# Fitting an antibody Fv to the helices of cytokine-like protein 1

An arginine projects from a helix of cytokine-like protein 1 from Percomorphaceae, offering a charged tip and a long aliphatic stem amid valine, isoleucine and phenylalanine side chains. That surface is the site for this antibody Fv.

Target sequence: MSILKQLLLLLSVVPMALSYPFFPPTCYSKALSMAQELTQMAADLKIGYETGHCMAHMPELYLDIHNACVMYKMRDYISLVEDLRRRRCGYTREVRKLEVTLRQLFIVMGEKCHGDLVFTVYDCAALERPNNRY

Starting design: VH: QVQLQQSGPRLVRPSQTLSLTCAISGDSEDLELQSVSWIRQSPSRGLEWLGRTSVIKELGNKYAVSVESRITVNPDTSRNQFTLQLNSVTPEDTALYYCARGDPRLLNLSLLVYWGQGTLVTVSS VL: QSALTQPASVSGSPGQSITISCTGTSSDIGRYNEVHWYQQHPDKAPKVLLYEVSKRLSGVSSRFSGSKSGNTASLTISGLQAEDQADYHCQSRASKSRLVFGGGTKLTVL

Computed backbone of the complex, before any changes:
């Protein structure tokens, strides 16, 4: 296999693996990974058999870790999940994992990765977008 | 109710390593969110924050500049315990040592809500 | 990382109001609203009175209030009572995720 083919194969594997060579392997890249995981977990639970009814009117969890307003969005979402627990509506082990992971990301981002994470935008409206197909 | 129980020696000789353990118990805990600080108190320096560790691996450990070359703080999440090791102690390390943690629902690492009972450690020959 | 500056002692008579200052730098009190106050009675661990400058922990009397201006935070105790005789410590978040305490203030109730 030629060196060019090996380079093209490495470039074609752009998803999660590419983030490691271009980002610090510690706090920043893990915060990106946690935000992506949380987005997927929340989406799965909103359509889940036991949880979707309880979460139907909760907003989508769209996390942009470079947008300072994301801190308010996470805090608000945590409050909504606490309401599920208080009402005992769909508060499964998976919803508890979502809550714990979200609280962990909030705390990690509050430390701004010891200065390595910098918010570059403050746009709360950008985080409220519905995920429309059009 | 959350309780922090400290254990460890009361007398340590100069140049040795001071080791303390903080065990957390209680009815309502978010084990995956715990962060523990160590603080010492002496008449000459008052309260002095030494360092913090967390079960949240992404936070890492943080230490005061004054001790950062000699200190290690580690979680033992399997036992809900936290340890302090301070190497190469001198008589100036004689103090009342506390462990303390926040309330995970407050979503910050700086407020120390729950404190251990304190361990008076004397460094002397 | 320098300690926060508090007066070494303060005194007052029952019923009076007293204020304890806590002065730091632009790298701690001047930068963060994570400024907290602790009360410590003899032979006891510190206990939270105020957090985030002015918020009271549940069960703390409304006689305790807090404020901040620039690099200086203040704890005010109104309606001073004998039980308020204790040491008072301020604490702030500092840069690089470190914590810093003040030197402490001994309050004597005359």
């Amino acid at each position: 296999m030629s060196i060019l083919k090996q380079l093209l194969l490495l470039l074609s594997v752009v998803p999660m693996a590419l983030s490691y060579p271009f980002f610090p392997p510690t706090c920043y890249s893990k915060a990106l990974s946690m935000a992506q995981e949380l987005t997927q977990m929340a989406a799965d639970l909103k359509i889940g058999y036991e949880t979707g009814h309880c979460m139907a009117h909760m907003p989508e969890l769209y996390l942009d870790i470079h947008n300072a307003c994301v801190m308010y969005k996470m805090r608000d979402y945590i409050s909504l999940v606490e309401d599920l627990r208080r009402r005992r509506c769909g508060y499964t082990r998976e919803v508890r994992k979502l809550e714990v992971t979200l609280r962990q990301l909030f705390i990690v981002m509050g430390e701004k990765c010891h200065g390595d994470l910098v918010f570059t935008v403050y746009d709360c409206a950008a985080l409220e977008r519905p995920n429309n197909r059009y | 109710q959350v309780q922090l129980q400290q254990s460890g020696p009361r007398l340590v000789r100069p140049s040795q390593t001071l080791s303390l353990t903080c065990a957390i118990s209680g009815d309502s805990e978010d084990l995956e969110l715990q962060s523990v600080s160590w603080i010492r108190q002496s008449p000459s320096r008052g309260l002095e924050w030494l360092g913090r560790t967390s079960v949240i691996k992404e936070l890492g450990n943080k230490y005061a500049v004054s001790v950062e070359s000699r200190i290690t703080v580690n979680p033992d999440t399997s036992r809900n315990q936290f340890t302090l090791q301070l190497n190469s102690v001198t008589p100036e390390d004689t103090a009342l040592y506390y462990c303390a943690r926040g309330d995970p629902r407050l979503l910050n690492l700086s407020l120390l809500v729950y404190w251990g009972q304190g361990t008076l450690v004397t460094v002397s020959s | 990382q320098s300690a926060l500056t508090q007066p070494a002692s303060v005194s007052g008579s029952p019923g009076q109001s007293i204020t304890i200052s806590c002065t730091g730098t632009s790298s701690d009190i001047g930068r963060y609203n994570e400024v907290h106050w602790y009360q410590q009675h003899p032979d006891k661990a510190p206990k939270v009175l105020l957090y985030e400058v002015s918020k009271r922990l549940s069960g703390v009397s409304s006689r305790f209030s807090g404020s901040k201006s620039g690099n200086t935070a203040s704890l005010t105790i109104s309606g001073l009572q004998a039980e308020d005789q204790a040491d008072y410590h301020c604490q702030s978040r500092a840069s690089k995720s470190r914590l810093v305490f003040g030197g402490g203030t001994k309050l004597t109730v005359l």

All structures and binding changes here come from computational prediction, not measurement. Numbering runs sequentially along each chain; binder residues carry VH or VL, and unprefixed residues belong to the target. Each trial starts from the baseline, meaning the best design so far.

## CDR-H2 and its neighboring loops

In trial 1, predicted binding after VH E58L/L109I is stronger. VH E58 lies against K30 alone, whereas leucine also reaches C27 and V108, suggesting that a nonpolar side chain suits this patch. VH I109 keeps the old leucine's contact with E111 but leaves I107. Elsewhere, VL R93 gains a salt bridge to E111, VH D30 loses its bridge to R96, and VH R105 no longer sits near the like-charged R85. Neither mutation can take sole credit, and both enter the baseline.

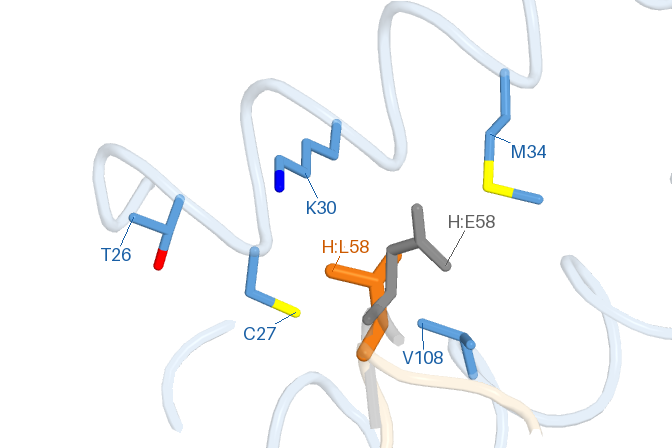
VH E58L near C27, K30 and V108, with the old side chain gray, the new one orange and target residues blue. In every panel, a dashed line is a polar contact in that particular model; the discussion ignores those that don't recur across predictions.

Trial 2 makes VH E32Y/L58S, and the binder's modelled hold on the target loosens sharply. The variant cannot be placed reliably, so only the old contacts offer clues. VH E32 pairs with R96, rests on V100 and makes a backbone hydrogen bond to Q104, while VH L58 covers C27, K30 and V108. Losing the charge, the nonpolar cover or both may be responsible.

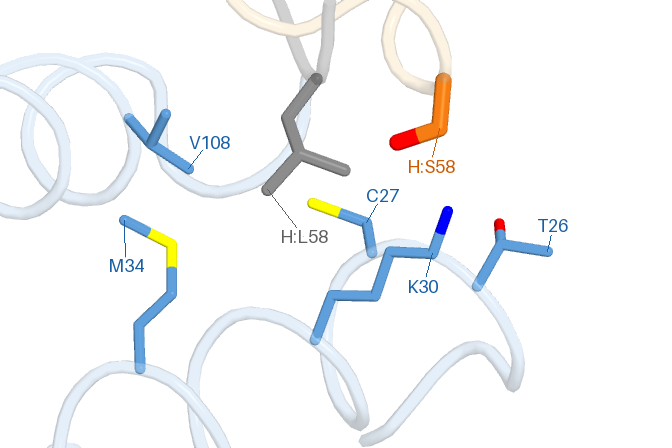
VH L58S near C27, K30 and V108, with the variant overlaid on the baseline's pose.

## CDR-H3 and CDR-H1 around R103

For the VH R105D variant in trial 3, the predicted strength of binding stays about the same. The arginine only grazes R103. Aspartate forms a salt bridge there but also approaches the negatively charged E82, so attraction and repulsion may cancel. The baseline keeps arginine.

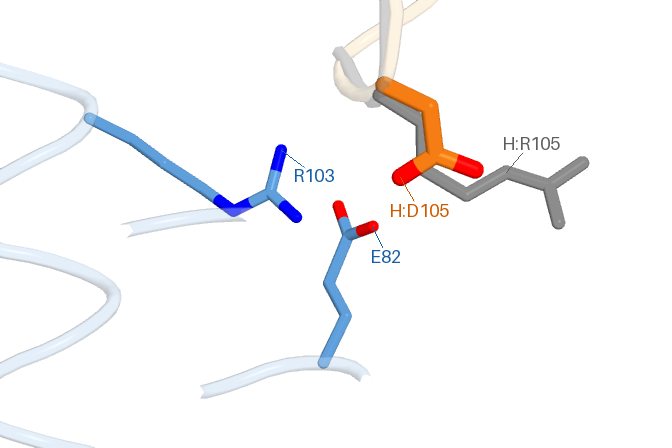
VH R105D beside target E82 and R103.

In trial 4, the complex bearing VH D30F is predicted to be tighter than the baseline complex. The aspartate has no stable partner by this point, while phenylalanine settles against R85, E99, V100 and R103. Most of those residues are charged, but their carbon stems, together with the valine, plausibly make a good bed for an aromatic ring. The mutation is carried forward.

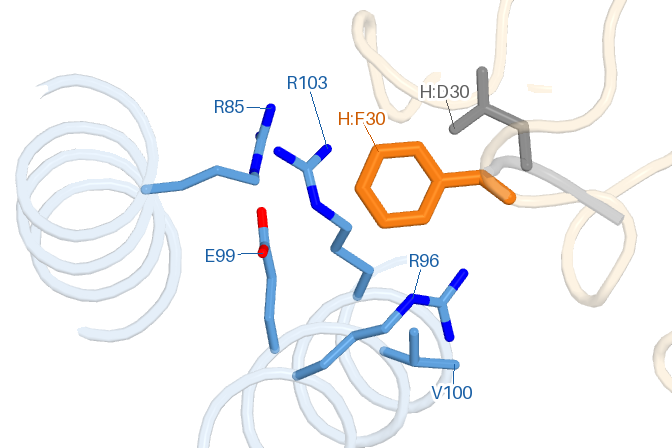
VH D30F among target R85, E99, V100 and R103.

The bottom line on trial 5, VH L33F, is much poorer predicted binding. Leucine touches R103 and Q104, and phenylalanine adds V100 and I107. Meanwhile, VH F30 loses E99 and V100. The larger side chain may gain its contacts by disturbing the fit of the rest of the loop. Leucine stays.

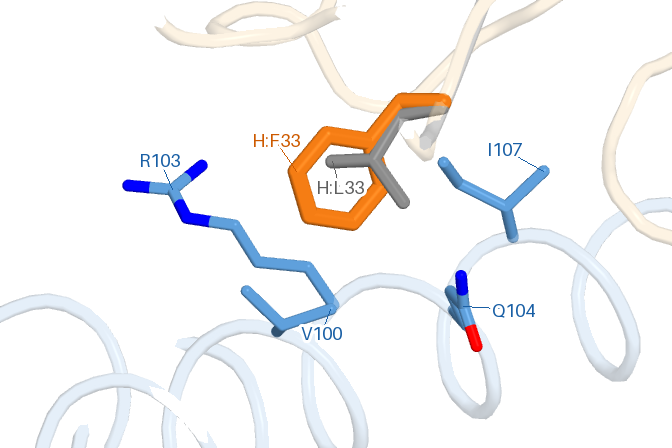
VH L33F with target V100, R103, Q104 and I107.

## CDR-H2 beside K30 and Q104

Given VH I56Q/L58D, the trial 6 variant is expected to fall short of the baseline in binding. VH I56 lies against Q104 and I107; glutamine keeps Q104 and hydrogen bonds to its backbone, but gives up I107. VH D58 gains a salt bridge to K30 and a backbone hydrogen bond to H114 while losing V108. The VH E29 bridge to R85 also disappears, as do hydrogen bonds from VH E32 to Q104 and VL S97 to H114. The new polar contacts apparently do not repay these losses, and neither mutation is kept.

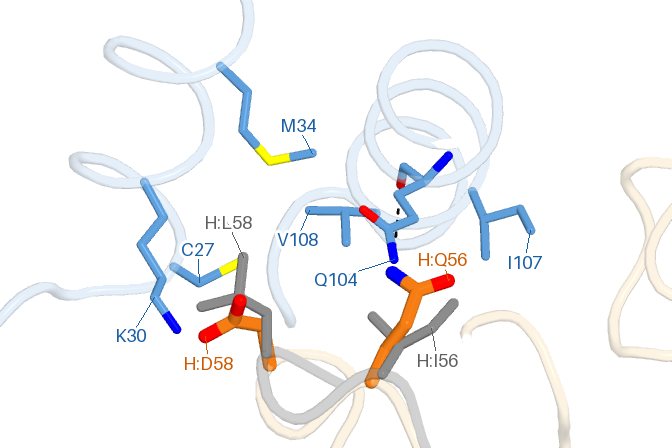
VH I56Q/L58D with target K30, Q104, I107 and V108.

## In and around CDR-H1 and CDR-H3

In trial 7, computed binding after VH L31I/G102N/P104D is stronger. VH positions 31 and 102 make no lasting target contact before or after, and VH 104 only brushes R103 either way. VH I109 loses its contact with E111. The contacts do not explain the gain, though altered loop shape is one possibility. All three mutations join the baseline.

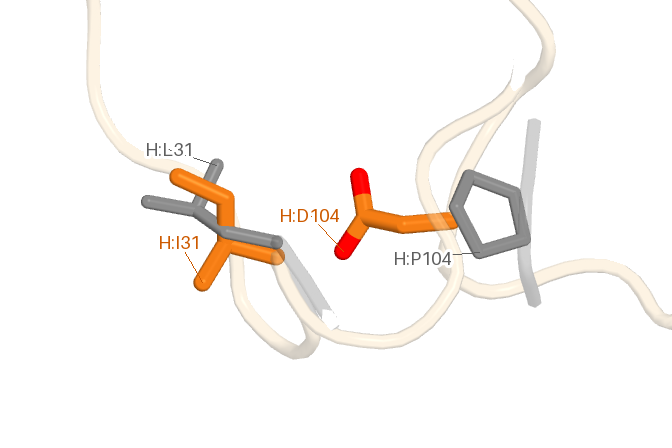
VH L31I and VH P104D, with no target residue near enough to draw.

With VH F30Y/L107T in trial 8, the binder's predicted hold loosens. Tyrosine still lies against E99, V100 and R103, and it hydrogen bonds to R85 and E99. VH L107 spans I78, R103 and F106, whereas the shorter, more polar threonine reaches only F106. That lost cover is a plausible cause, but the tyrosine may contribute too. Both are dropped.

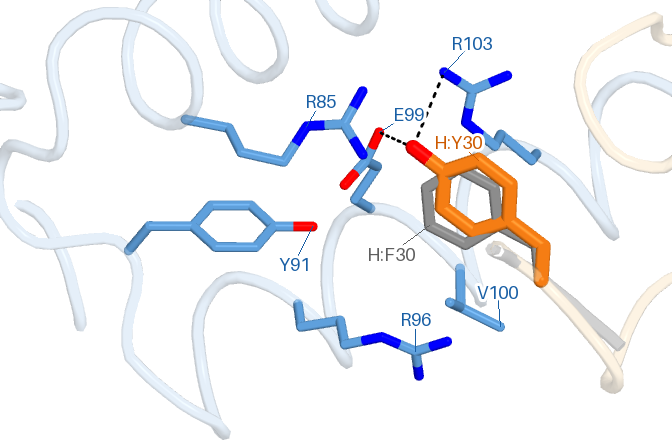
VH F30Y beside target R85, E99, V100 and R103.

For the trial 9 variant, VH F30N/L33F with VL R93H, the predicted strength of binding shrinks greatly. Asparagine keeps none of the VH F30 contacts, and VH F33 again spreads onto V100 and I107. VL H93 loses the arginine's hydrogen bond to the G110 backbone and hardly reaches E111. VH E29 also releases R85 and R96, and VH E32 loses its bond to Q104. New contacts from VH I109 to E111 and VL Y32 to K112 seem too little to compensate, and the baseline stands.

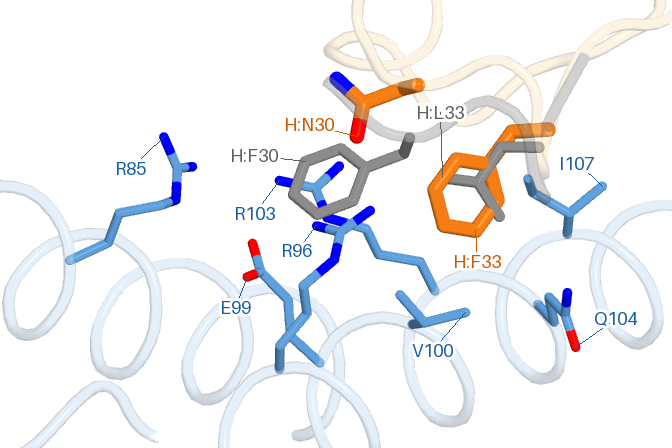
VH F30N/L33F with target R85, E99, V100, R103, Q104 and I107.

In trial 10, the complex bearing VH I109K is predicted to be far looser than the baseline complex. Both side chains touch I107; elsewhere, VL S97 comes to rest on E111 and VH K62 stops resting on H114. These modest shifts hardly account for so large a drop. One possibility is the cost of partly burying a charge beside nonpolar I107. Isoleucine stays.

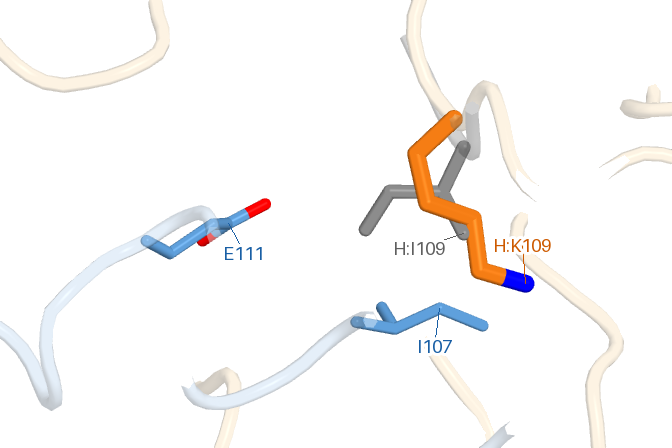
VH I109K next to target I107 and E111.

## Across the VH and VL loops

Trial 11 makes VH F30E/L58E/I109L, and the bottom line is much poorer predicted binding. VH E30 vacates the ring's patch, and VH E58 trades K30 and V108 for P25 and T26 while keeping C27. VH L109 touches E111 as well as I107. Neighboring CDR-H2 contacts rearrange, and the salt bridges from VH E29 to R85 and VH E32 to R96 break. The two new acids may unseat both loops, although no mutation is isolated here. None is kept.

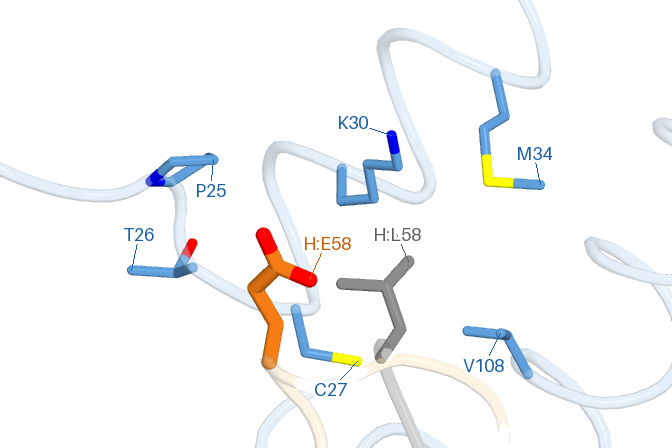
VH L58E with target P25, T26, C27, K30 and V108.

Given VH L107V with VL E52R/S97I, the trial 12 variant is expected to fall far short of the baseline in binding. Its position on the target is uncertain, so any explanation rests on the old contacts. Valine may be too short to span I78, R103 and F106. VL E52R puts a positive charge near R75, which the glutamate only skims, and VL S97I removes a hydroxyl where serine hydrogen bonds to E111. The baseline is unchanged.

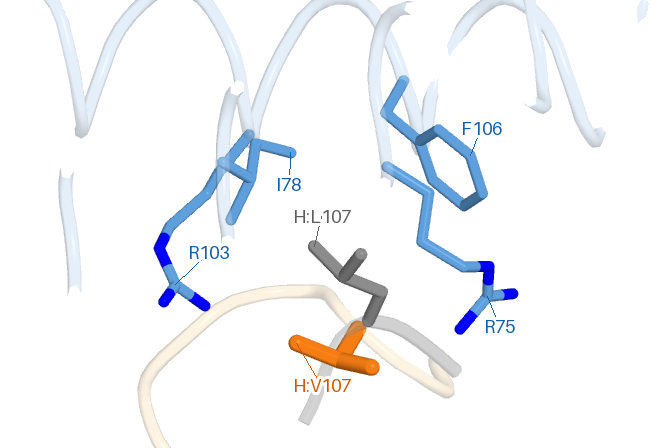
VH L107V near target I78, R103 and F106, with the variant overlaid on the baseline's pose.

In trial 13, modelled binding after VH F30Y/L59Y is weaker. VH Y30 retains most of the ring's packing and hydrogen bonds to R85, E99 and R103. VH Y59 keeps I107, V108 and E111, but leans on H114 in place of the leucine's backbone hydrogen bond. VL R93 gains contact with E111. The lost bond could matter, as could the cost of stripping water from the new hydroxyls. Neither tyrosine is kept.

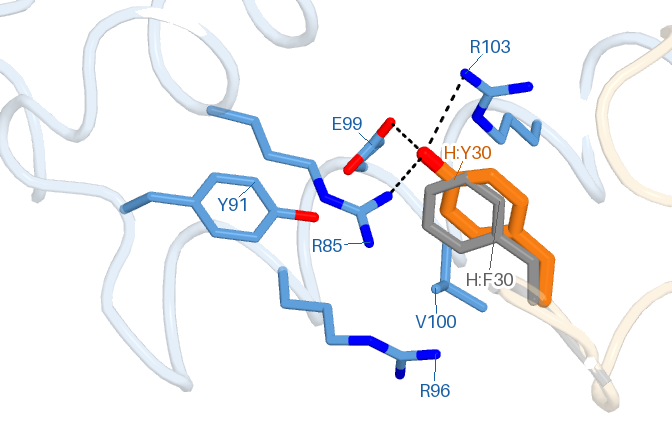
VH F30Y among target R85, Y91, E99, V100 and R103.

With VH F30G/R105S and VL R93K in trial 14, the predicted hold on the target loosens. Glycine leaves the ring's patch empty. VH S105 loses the backbone hydrogen bond to R103, though VH D104 picks one up. VL K93 keeps the bond to G110 and adds a salt bridge to E111, which VH I109 also touches again. VH E29 loses its bond to R96, and VH L59 leaves I107. The missing ring is a likely contributor, and the baseline stands.

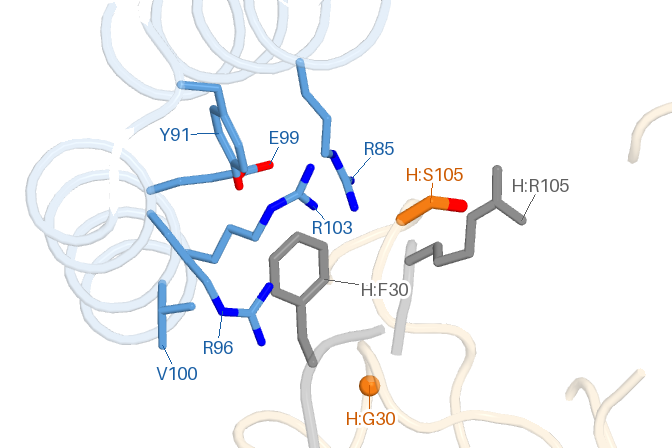
VH F30G/R105S with target R85, E99, V100 and R103.

## The whole interface

The best design comes from trial 7 and carries VH D30F/L31I/E58L/G102N/P104D/L109I, with VL unchanged. Its interface is confidently modelled, and its predicted binding is far stronger than that of the starting design.

Final design: VH: QVQLQQSGPRLVRPSQTLSLTCAISGDSEFIELQSVSWIRQSPSRGLEWLGRTSVIKLLGNKYAVSVESRITVNPDTSRNQFTLQLNSVTPEDTALYYCARNDDRLLNISLLVYWGQGTLVTVSS VL: QSALTQPASVSGSPGQSITISCTGTSSDIGRYNEVHWYQQHPDKAPKVLLYEVSKRLSGVSSRFSGSKSGNTASLTISGLQAEDQADYHCQSRASKSRLVFGGGTKLTVL

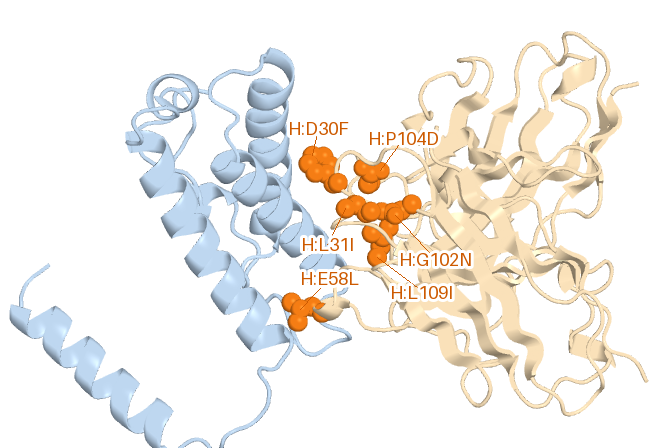
The final complex, with the target pale blue, the binder pale orange and side chains that differ from the start as orange spheres.

The predictions favor nonpolar cover along the helix from E99 to E111. Phenylalanine at VH 30 has the clearest individual support. Aliphatic side chains supply the rest: VH L33 on R103 and Q104, VH L107 across I78, R103 and F106, and VH I56, VH L58, VH L59 and VH I109 around I107 and V108. Polar contacts frame them, with VH E29 and VH E32 pairing with R85 and R96, and VL R93, VL S97 and VH K62 hydrogen bonding to G110, E111 and H114, respectively.

The predictions argue most directly against phenylalanine at VH 33 and lysine at VH 109. From combined mutations only, they also discourage replacing VH F30, even with tyrosine, making VH 58 polar or acidic, and shortening VH L107. On this surface, an added salt bridge or hydrogen bond does not guarantee better predicted binding, so preserve the nonpolar fit first.